Side-chain changes in a nanobody directed at a Sce7726 family protein

The chemical problem at this site is to cover nonpolar side chains spread over helices and loops while accommodating the polar groups that lie among them. The target is a Sce7726 family protein from Comamonadaceae, and the binder is a nanobody. All structures and effects on binding described here are computed, and none has been measured.

Target sequence: MHKMSAPSITESDLRQAVRSRLLADATKSGGRLFEELGIEGGEARVDLALVDTQLSAFELKSDLDSFARMHNQIHAYNRVFDRVTLVTGPVYSEVSLALMPTWWGVWSAARRTNGTLGLRVLRKPKANPVQDRLSMAMLLWRAECIETLASHRGKLPPKRATKFELQEMLARELSVRTLREAVTSFLRKRQVGLLPPISLASDGSSDAVAFALNCLA

Starting nanobody: ELQLVESGGGLVQAGGSLTVSCAASGSTFSKSLMGWSRQAPGKERELVAEIVLPRGTNYADTVKGRFTISRDNAKNTLYLQMNSLKPEDTAMYYCAAVVGFDVSGNPNVYWGQGTQVTVSG

Backbone model:
């Protein structure tokens, strides 16, 4: 059974299955699911993010996708999220376990006998050892930065500070834990459809194994 | 660890063909992301071809249709078949492998020593 006629698992199929599971998880935890959430000031975007008391990212790789540009995605996700899971079809499952950072989770999607898409956990995610406080703070809107700093300091931050300067202050003054509490609290309260515009940057690299050599350019 | 050794370079006339090989030592070859880069004198190193797991390939525009990358997991060897060679293809050709990403997301990249390809017209 080598050249099967079973339908390929499309990105849309994968997204629908993962969305359904994560919405159930969000209901149980009192969390919220985001799709196409901008991170790193809009320089990157996560496929799905589950936000409860933690920030959890889910990257979708269908059977038709390549691992090109994966290094950029790994770095961006690693700076922001408490946990990260790669969700793949069966073609990439074994390679993903070997290739991804050991603390990343891996889920495999596969067609069940009844035609529906099942999700199997191959590896559970562990806590992110390399989170970046500035990258976490960049999830907050300007007003949310001001509110958080005012609460922390007991006084308003400078009126003329830019959003980025406020985010830098948060990164310097708050612990990862305090930042996580603020970020998750504000994200759960946000109204859908008020997300900032997202700008996707192409890495444009032509170096050998470019997805692996971003840090060499 | 993983060691990569290129071979098969040499002098060839324009319009000719040449195959370069990259022998890998180590058990991680079949799970590695692999590719070929080249560096001509006075130029930056550039990607020539890569194998995108498990079976896709990408090529630089300048070599599409002329070069073919392939991999033999049983022999732990990566190949680059170069046809219709031009003087512009003259460069040191390097094999590279990404074995995985560490906990920080940094790639574990291994490079070979390179093999010289010189195309005379």

Numbering is sequential along each chain and follows no antibody scheme. In the starting model, CDR3 places Phe101 among target His71, Ile74, Leu99, Met100 and Pro101, and the backbones of binder Phe101, Val103 and Gly105 hydrogen-bond to target Leu99, Trp103 and His75, respectively. CDR1 meets target Ala98 and Leu99, while CDR2 meets target Ser66, Tyr92 and Val95. Each mutant is made from and compared with the reference, the best design up to that point.

Met34Gly/Phe101Ile/Gly105Val/Val109Ile scores far below the starting reference. The mutant cannot be placed reliably on the target, so its contacts are unknown. It removes the aromatic ring at binder position 101 and adds a branched side chain where the loop approaches target His75. Binder Met34 and Val109 have no consistent target contact, although glycine at 34 might destabilize the fold. No single mutation can be blamed.

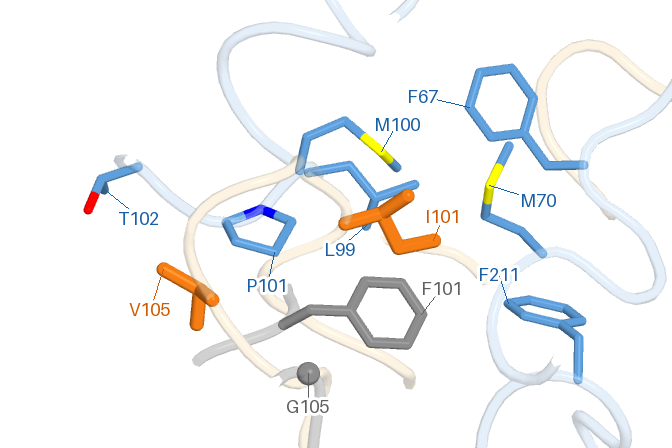
Phe101Ile and Gly105Val are laid onto the reference pose near target Phe67, Leu99 and Pro101, with old side chains gray, new ones orange and target residues blue. Throughout, dashed lines are the polar contacts of just the one model drawn; some don't hold up in repeat predictions, and the text doesn't count them.

Val103Pro scores about level with the reference and is not kept. Proline preserves the backbone hydrogen bond to target Trp103 but gives up valine's packing against that residue. The pose shifts, bringing binder Val52 against target Phe67 and binder Val109 against target Leu216, which may offset the loss.

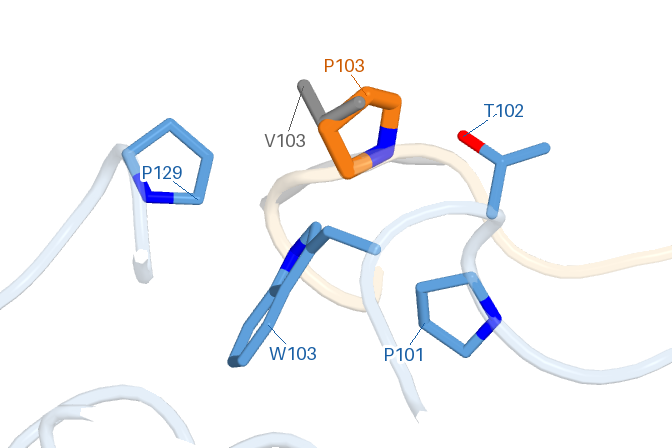
Val103Pro is shown with target Pro101, Thr102, Trp103 and Pro129.

With Gly105Asn, the design scores far below the reference. The original glycine bonds through its backbone to target His75, whereas the mutant has no dependable docked structure. This part of CDR3 probably lacks room for a side chain or needs a backbone conformation that favors glycine. Either explanation also fits the earlier mutant with valine here.

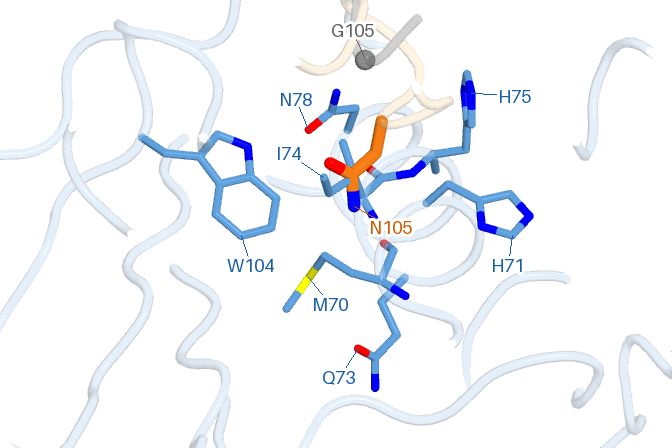
Gly105Asn is laid onto the reference pose beside target His71, Ile74, His75 and Asn78.

Gly100Phe scores far above the reference and replaces it. Glycine at this CDR3 position only grazes target Leu99, while the new ring rests against it. The pose also shifts, so that binder Val52 meets target Phe67 and Val95, and binder Asn58 meets target Ala68. The predicted gain plausibly comes from burying more nonpolar surface, both under the ring and under the repositioned CDR2.

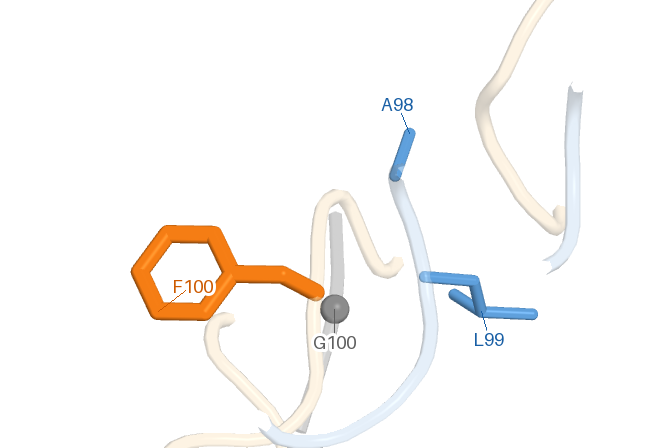
Gly100Phe is shown with target Ala98 and Leu99.

The mutant Lys31Ile/Glu50Phe/Phe101Met/Pro107Met scores far below this reference. Every replaced residue has a partner on the target: Lys31 has Ala98, Glu50 has Phe211, Phe101 has the pocket around Ile74, and Pro107 has His71 and Cys215. No reliable arrangement emerges for the mutant. Exchanging a flat ring and a rigid proline for flexible methionines may loosen CDR3, but the mutations in CDR1 and CDR2 could also be responsible.

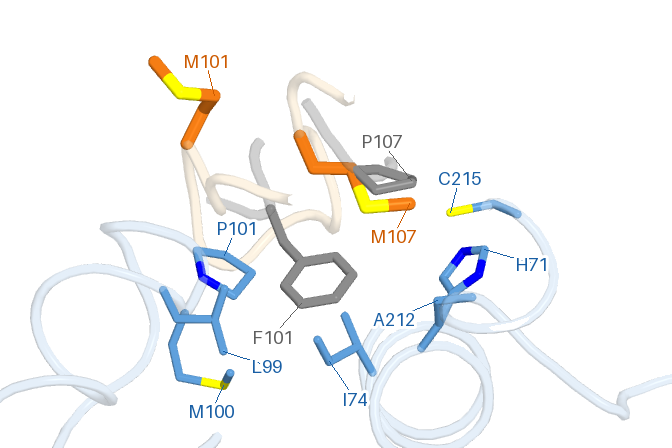
Phe101Met and Pro107Met are laid onto the reference pose near target His71, Ile74, Leu99 and Cys215.

Phe101Leu scores below the reference. Leucine keeps the backbone hydrogen bond to target Leu99 and still touches target Ile74, Leu99 and Pro101, but no longer reaches His71 or Met100. Binder Leu33 and Phe100 also lose their packing with target Leu99, as does binder Pro107 with target His71. New contacts, from binder Val103 to target Pro129 and from the binder Ser104 backbone to target Asn78, do not compensate. The pocket appears to prefer a broad aromatic ring to a smaller aliphatic group.

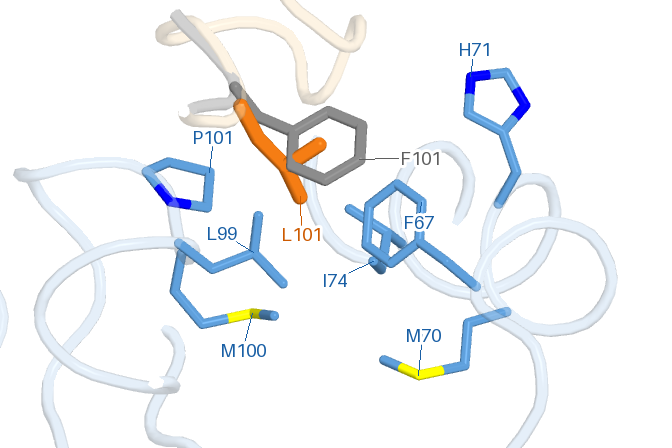
Phe101Leu is shown with target His71, Ile74, Leu99, Met100 and Pro101.

Leu33Ile leaves the score essentially unchanged, and the reference stands. Both isomers lie against target Leu99 from CDR1, so the position of the branch seems unimportant. Binder Val52 loses contact with target Val95 at no evident cost.

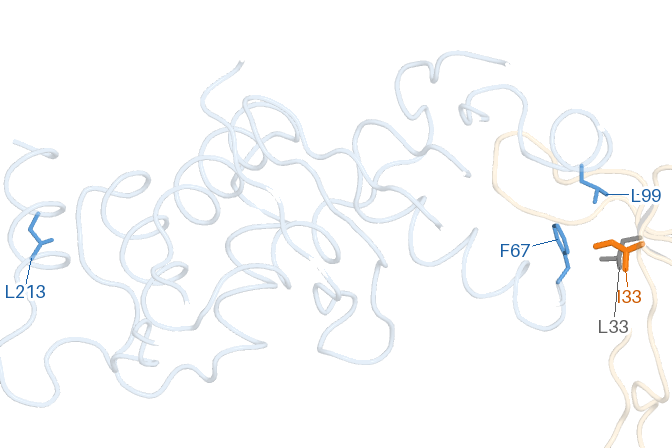
Leu33Ile is shown with target Phe67, Leu99 and Leu213.

Val52Leu/Pro54Glu/Thr57Gln/Phe101Tyr scores above the reference, and all four mutations are carried forward. In CDR2, the longer Leu52 retains target Phe67, Tyr92 and Val95 and extends to Leu99. Binder position 54 has no persistent contact before or after, Gln57 now brushes target Ser66, and the unchanged binder Arg55 settles against target Tyr92. Binder Tyr101 keeps the backbone hydrogen bond and the phenylalanine's neighbors, apart from target Met100. Fuller nonpolar coverage by Leu52 is a reasonable explanation, but no mutant isolates it.

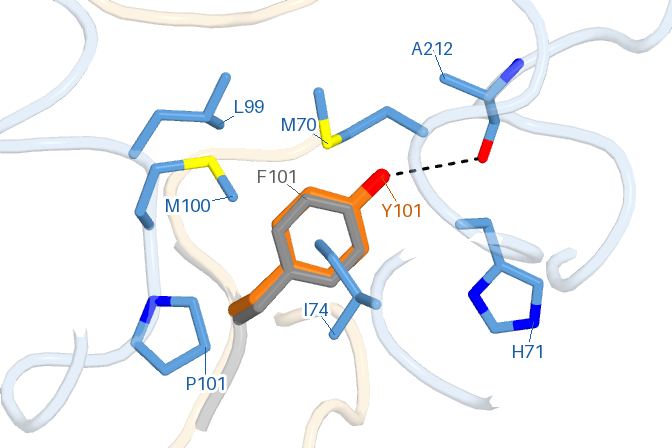
Phe101Tyr is shown with target His71, Ile74, Leu99, Met100 and Pro101.

On this background, Leu33Ile scores about the same as the reference and is not adopted. Leucine now makes only glancing contact with target Leu99, and isoleucine sits more snugly. That may add little because binder Leu52, Phe100 and Tyr101 already surround the same target residue.

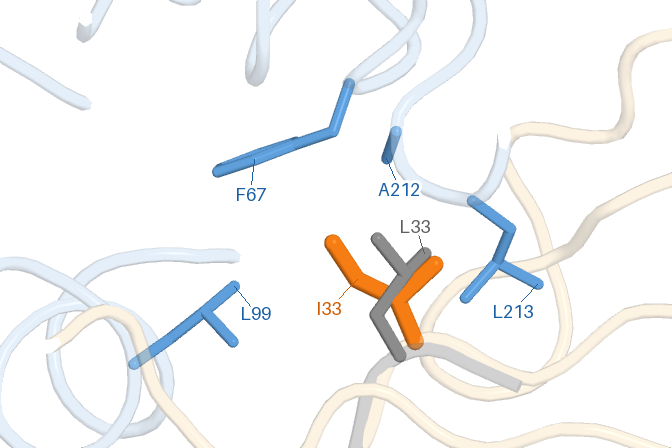
Leu33Ile is shown with target Phe67, Leu99, Ala212 and Leu213.

Ser104Ala makes no appreciable difference to the score, so serine stays. This CDR3 residue lightly touches target Asn78 and Val130, and alanine does likewise while also skimming target His75. The hydroxyl group appears to contribute little.

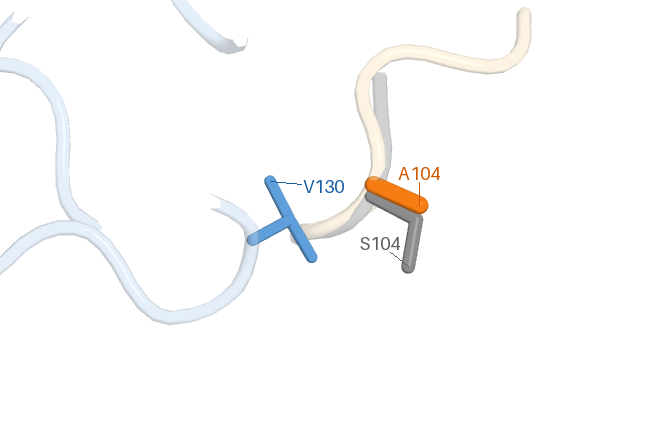
Ser104Ala is shown with target Val130.

Val103Ala scores on a par with the reference, which is retained. Shortening the side chain removes its packing against target Trp103, but the backbone hydrogen bond to that residue survives. As with proline, the main chain seems to supply what matters here.

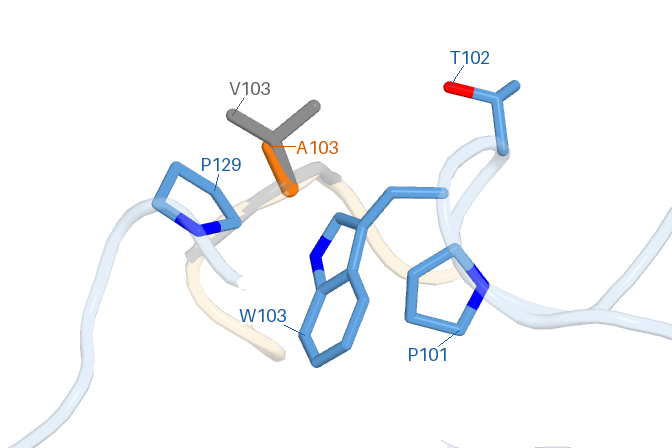
Val103Ala is shown with target Pro101, Thr102, Trp103 and Pro129.

For Arg55Gly/Phe100Gly/Pro107Lys/Val109Ile, the score falls far below the reference. Glycine at binder position 55 abandons target Val91 and Tyr92, and glycine at 100 leaves only faint contact with target Ala98 and Leu99. Binder Lys107 still meets target His71, and position 109 remains without a steady partner. The pose shifts, and binder Leu52 comes away from target Phe67, Tyr92 and Val95. The decline is consistent with reversing the favorable Gly100Phe mutation, although the other changes may share the cost.

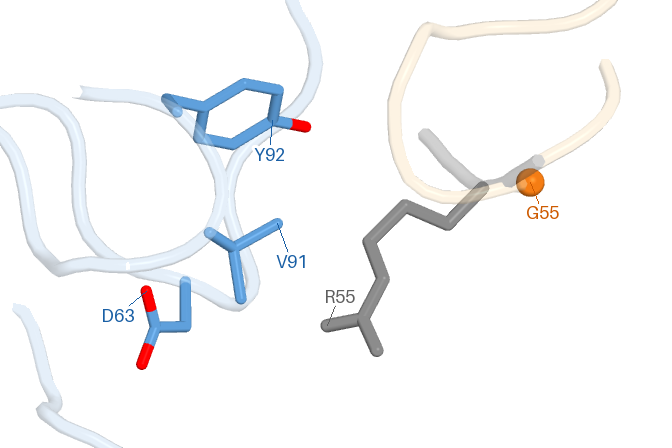
Arg55Gly is shown with target Asp63, Val91 and Tyr92.

Val103Ile scores roughly even with the reference and is set aside. Like valine, isoleucine leans on target Trp103 and bonds to it through the backbone. Proline, alanine and isoleucine all preserve that bond with little effect on the score, suggesting that side-chain size matters little over this range.

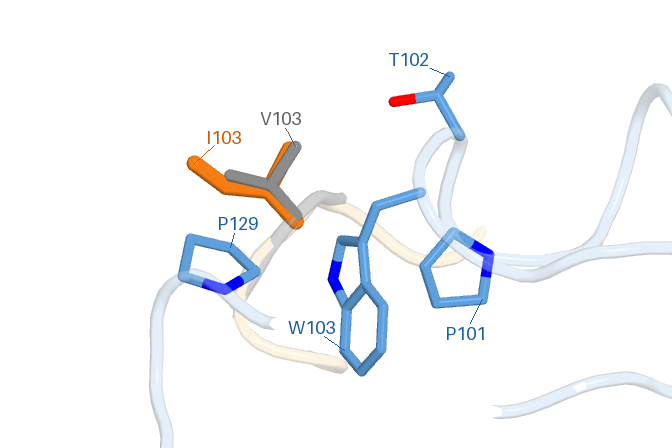
Val103Ile is shown with target Pro101, Thr102, Trp103 and Pro129.

With Leu33Phe the score stays close to the reference, and leucine is kept. The ring replaces a marginal contact with target Leu99 by fuller contact with target Phe67, Leu99 and Ala212. These contacts do not explain the absence of a gain.

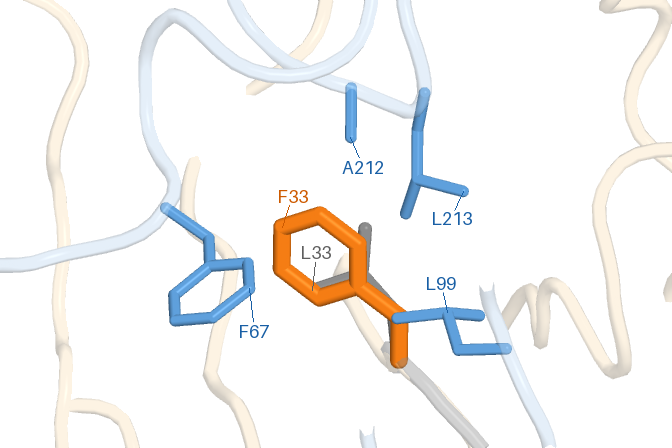
Leu33Phe is shown with target Phe67, Leu99, Ala212 and Leu213.

Gly56Pro scores above the reference and takes its place. The CDR2 glycine skims target Asp65, Ser66 and Tyr92, whereas proline has no lasting target contact. Its neighbor Gln57, however, gains hydrogen bonds to the backbone of target Phe67 and to target Tyr92. Proline restricts backbone rotation, so it probably acts indirectly, holding the loop in a shape that presents the glutamine to these partners.

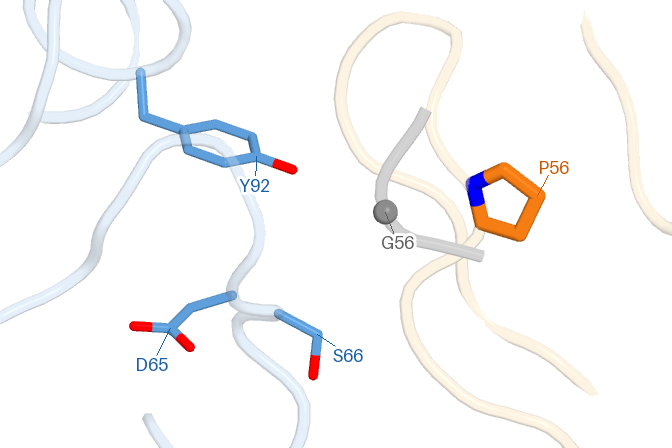
Gly56Pro is shown with target Asp65, Ser66 and Tyr92.

Ser104Ala, made in the new reference, scores about level with it and is not carried forward. Light contacts with target Asn78 and Val130 persist, while one with target His75 disappears. The serine hydroxyl again seems dispensable.

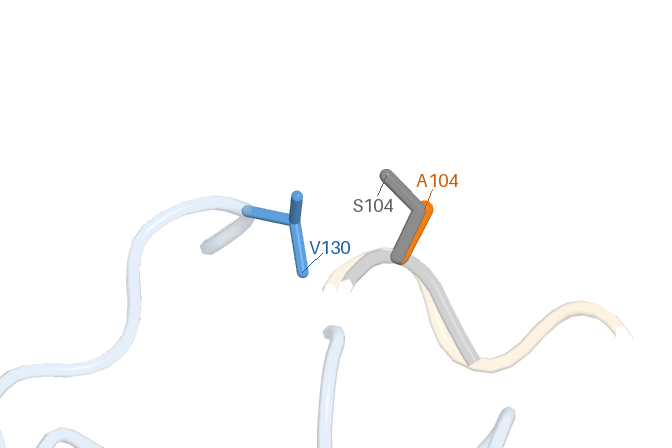
Ser104Ala is shown beside target Val130.

The best design overall carries Val52Leu/Pro54Glu/Gly56Pro/Thr57Gln/Gly100Phe/Phe101Tyr. It scores far above the starting nanobody, and its interface is predicted with confidence.

Final nanobody: ELQLVESGGGLVQAGGSLTVSCAASGSTFSKSLMGWSRQAPGKERELVAEILLERPQNYADTVKGRFTISRDNAKNTLYLQMNSLKPEDTAMYYCAAVVFYDVSGNPNVYWGQGTQVTVSG

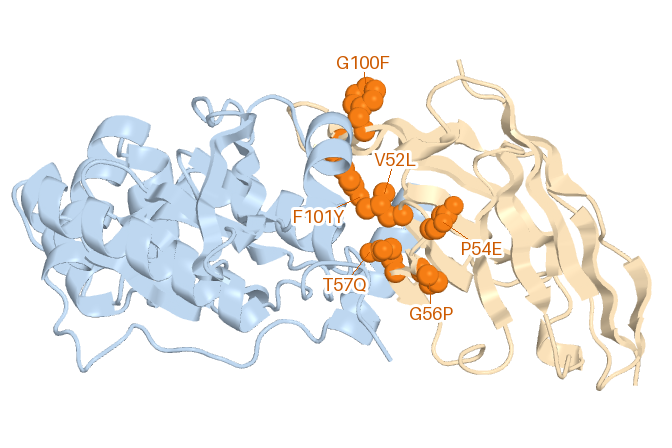
The whole final complex is shown with the target pale blue, the binder pale orange and the side chains that differ from the start as orange spheres.

The predictions favor a binder that encloses target Leu99 and the surrounding nonpolar surface. In CDR3, this means phenylalanine at position 100 and an aromatic ring, phenylalanine or tyrosine, at 101 to fill the pocket lined by target His71, Ile74 and Pro101. The loop's backbone should remain able to hydrogen-bond to target Leu99, Trp103 and His75, with glycine at binder position 105. In the favored CDR2, Leu52, Leu53 and Arg55 together cover target Phe67, Val91, Tyr92 and Val95, and Arg55 also bonds to the backbone of target Asp63. Proline at binder position 56 appears to support the hydrogen bonds of Gln57. Binder framework residues Arg45, Leu47 and Trp111 cover target Leu216 and Ala217, though their contribution is untested.

Binder positions 33, 103 and 104 tolerate the substitutions tried without a gain in predicted binding. The predictions disfavor replacing the ring at 101 with an aliphatic side chain, putting a larger residue such as asparagine at 105, and leaving position 100 as glycine.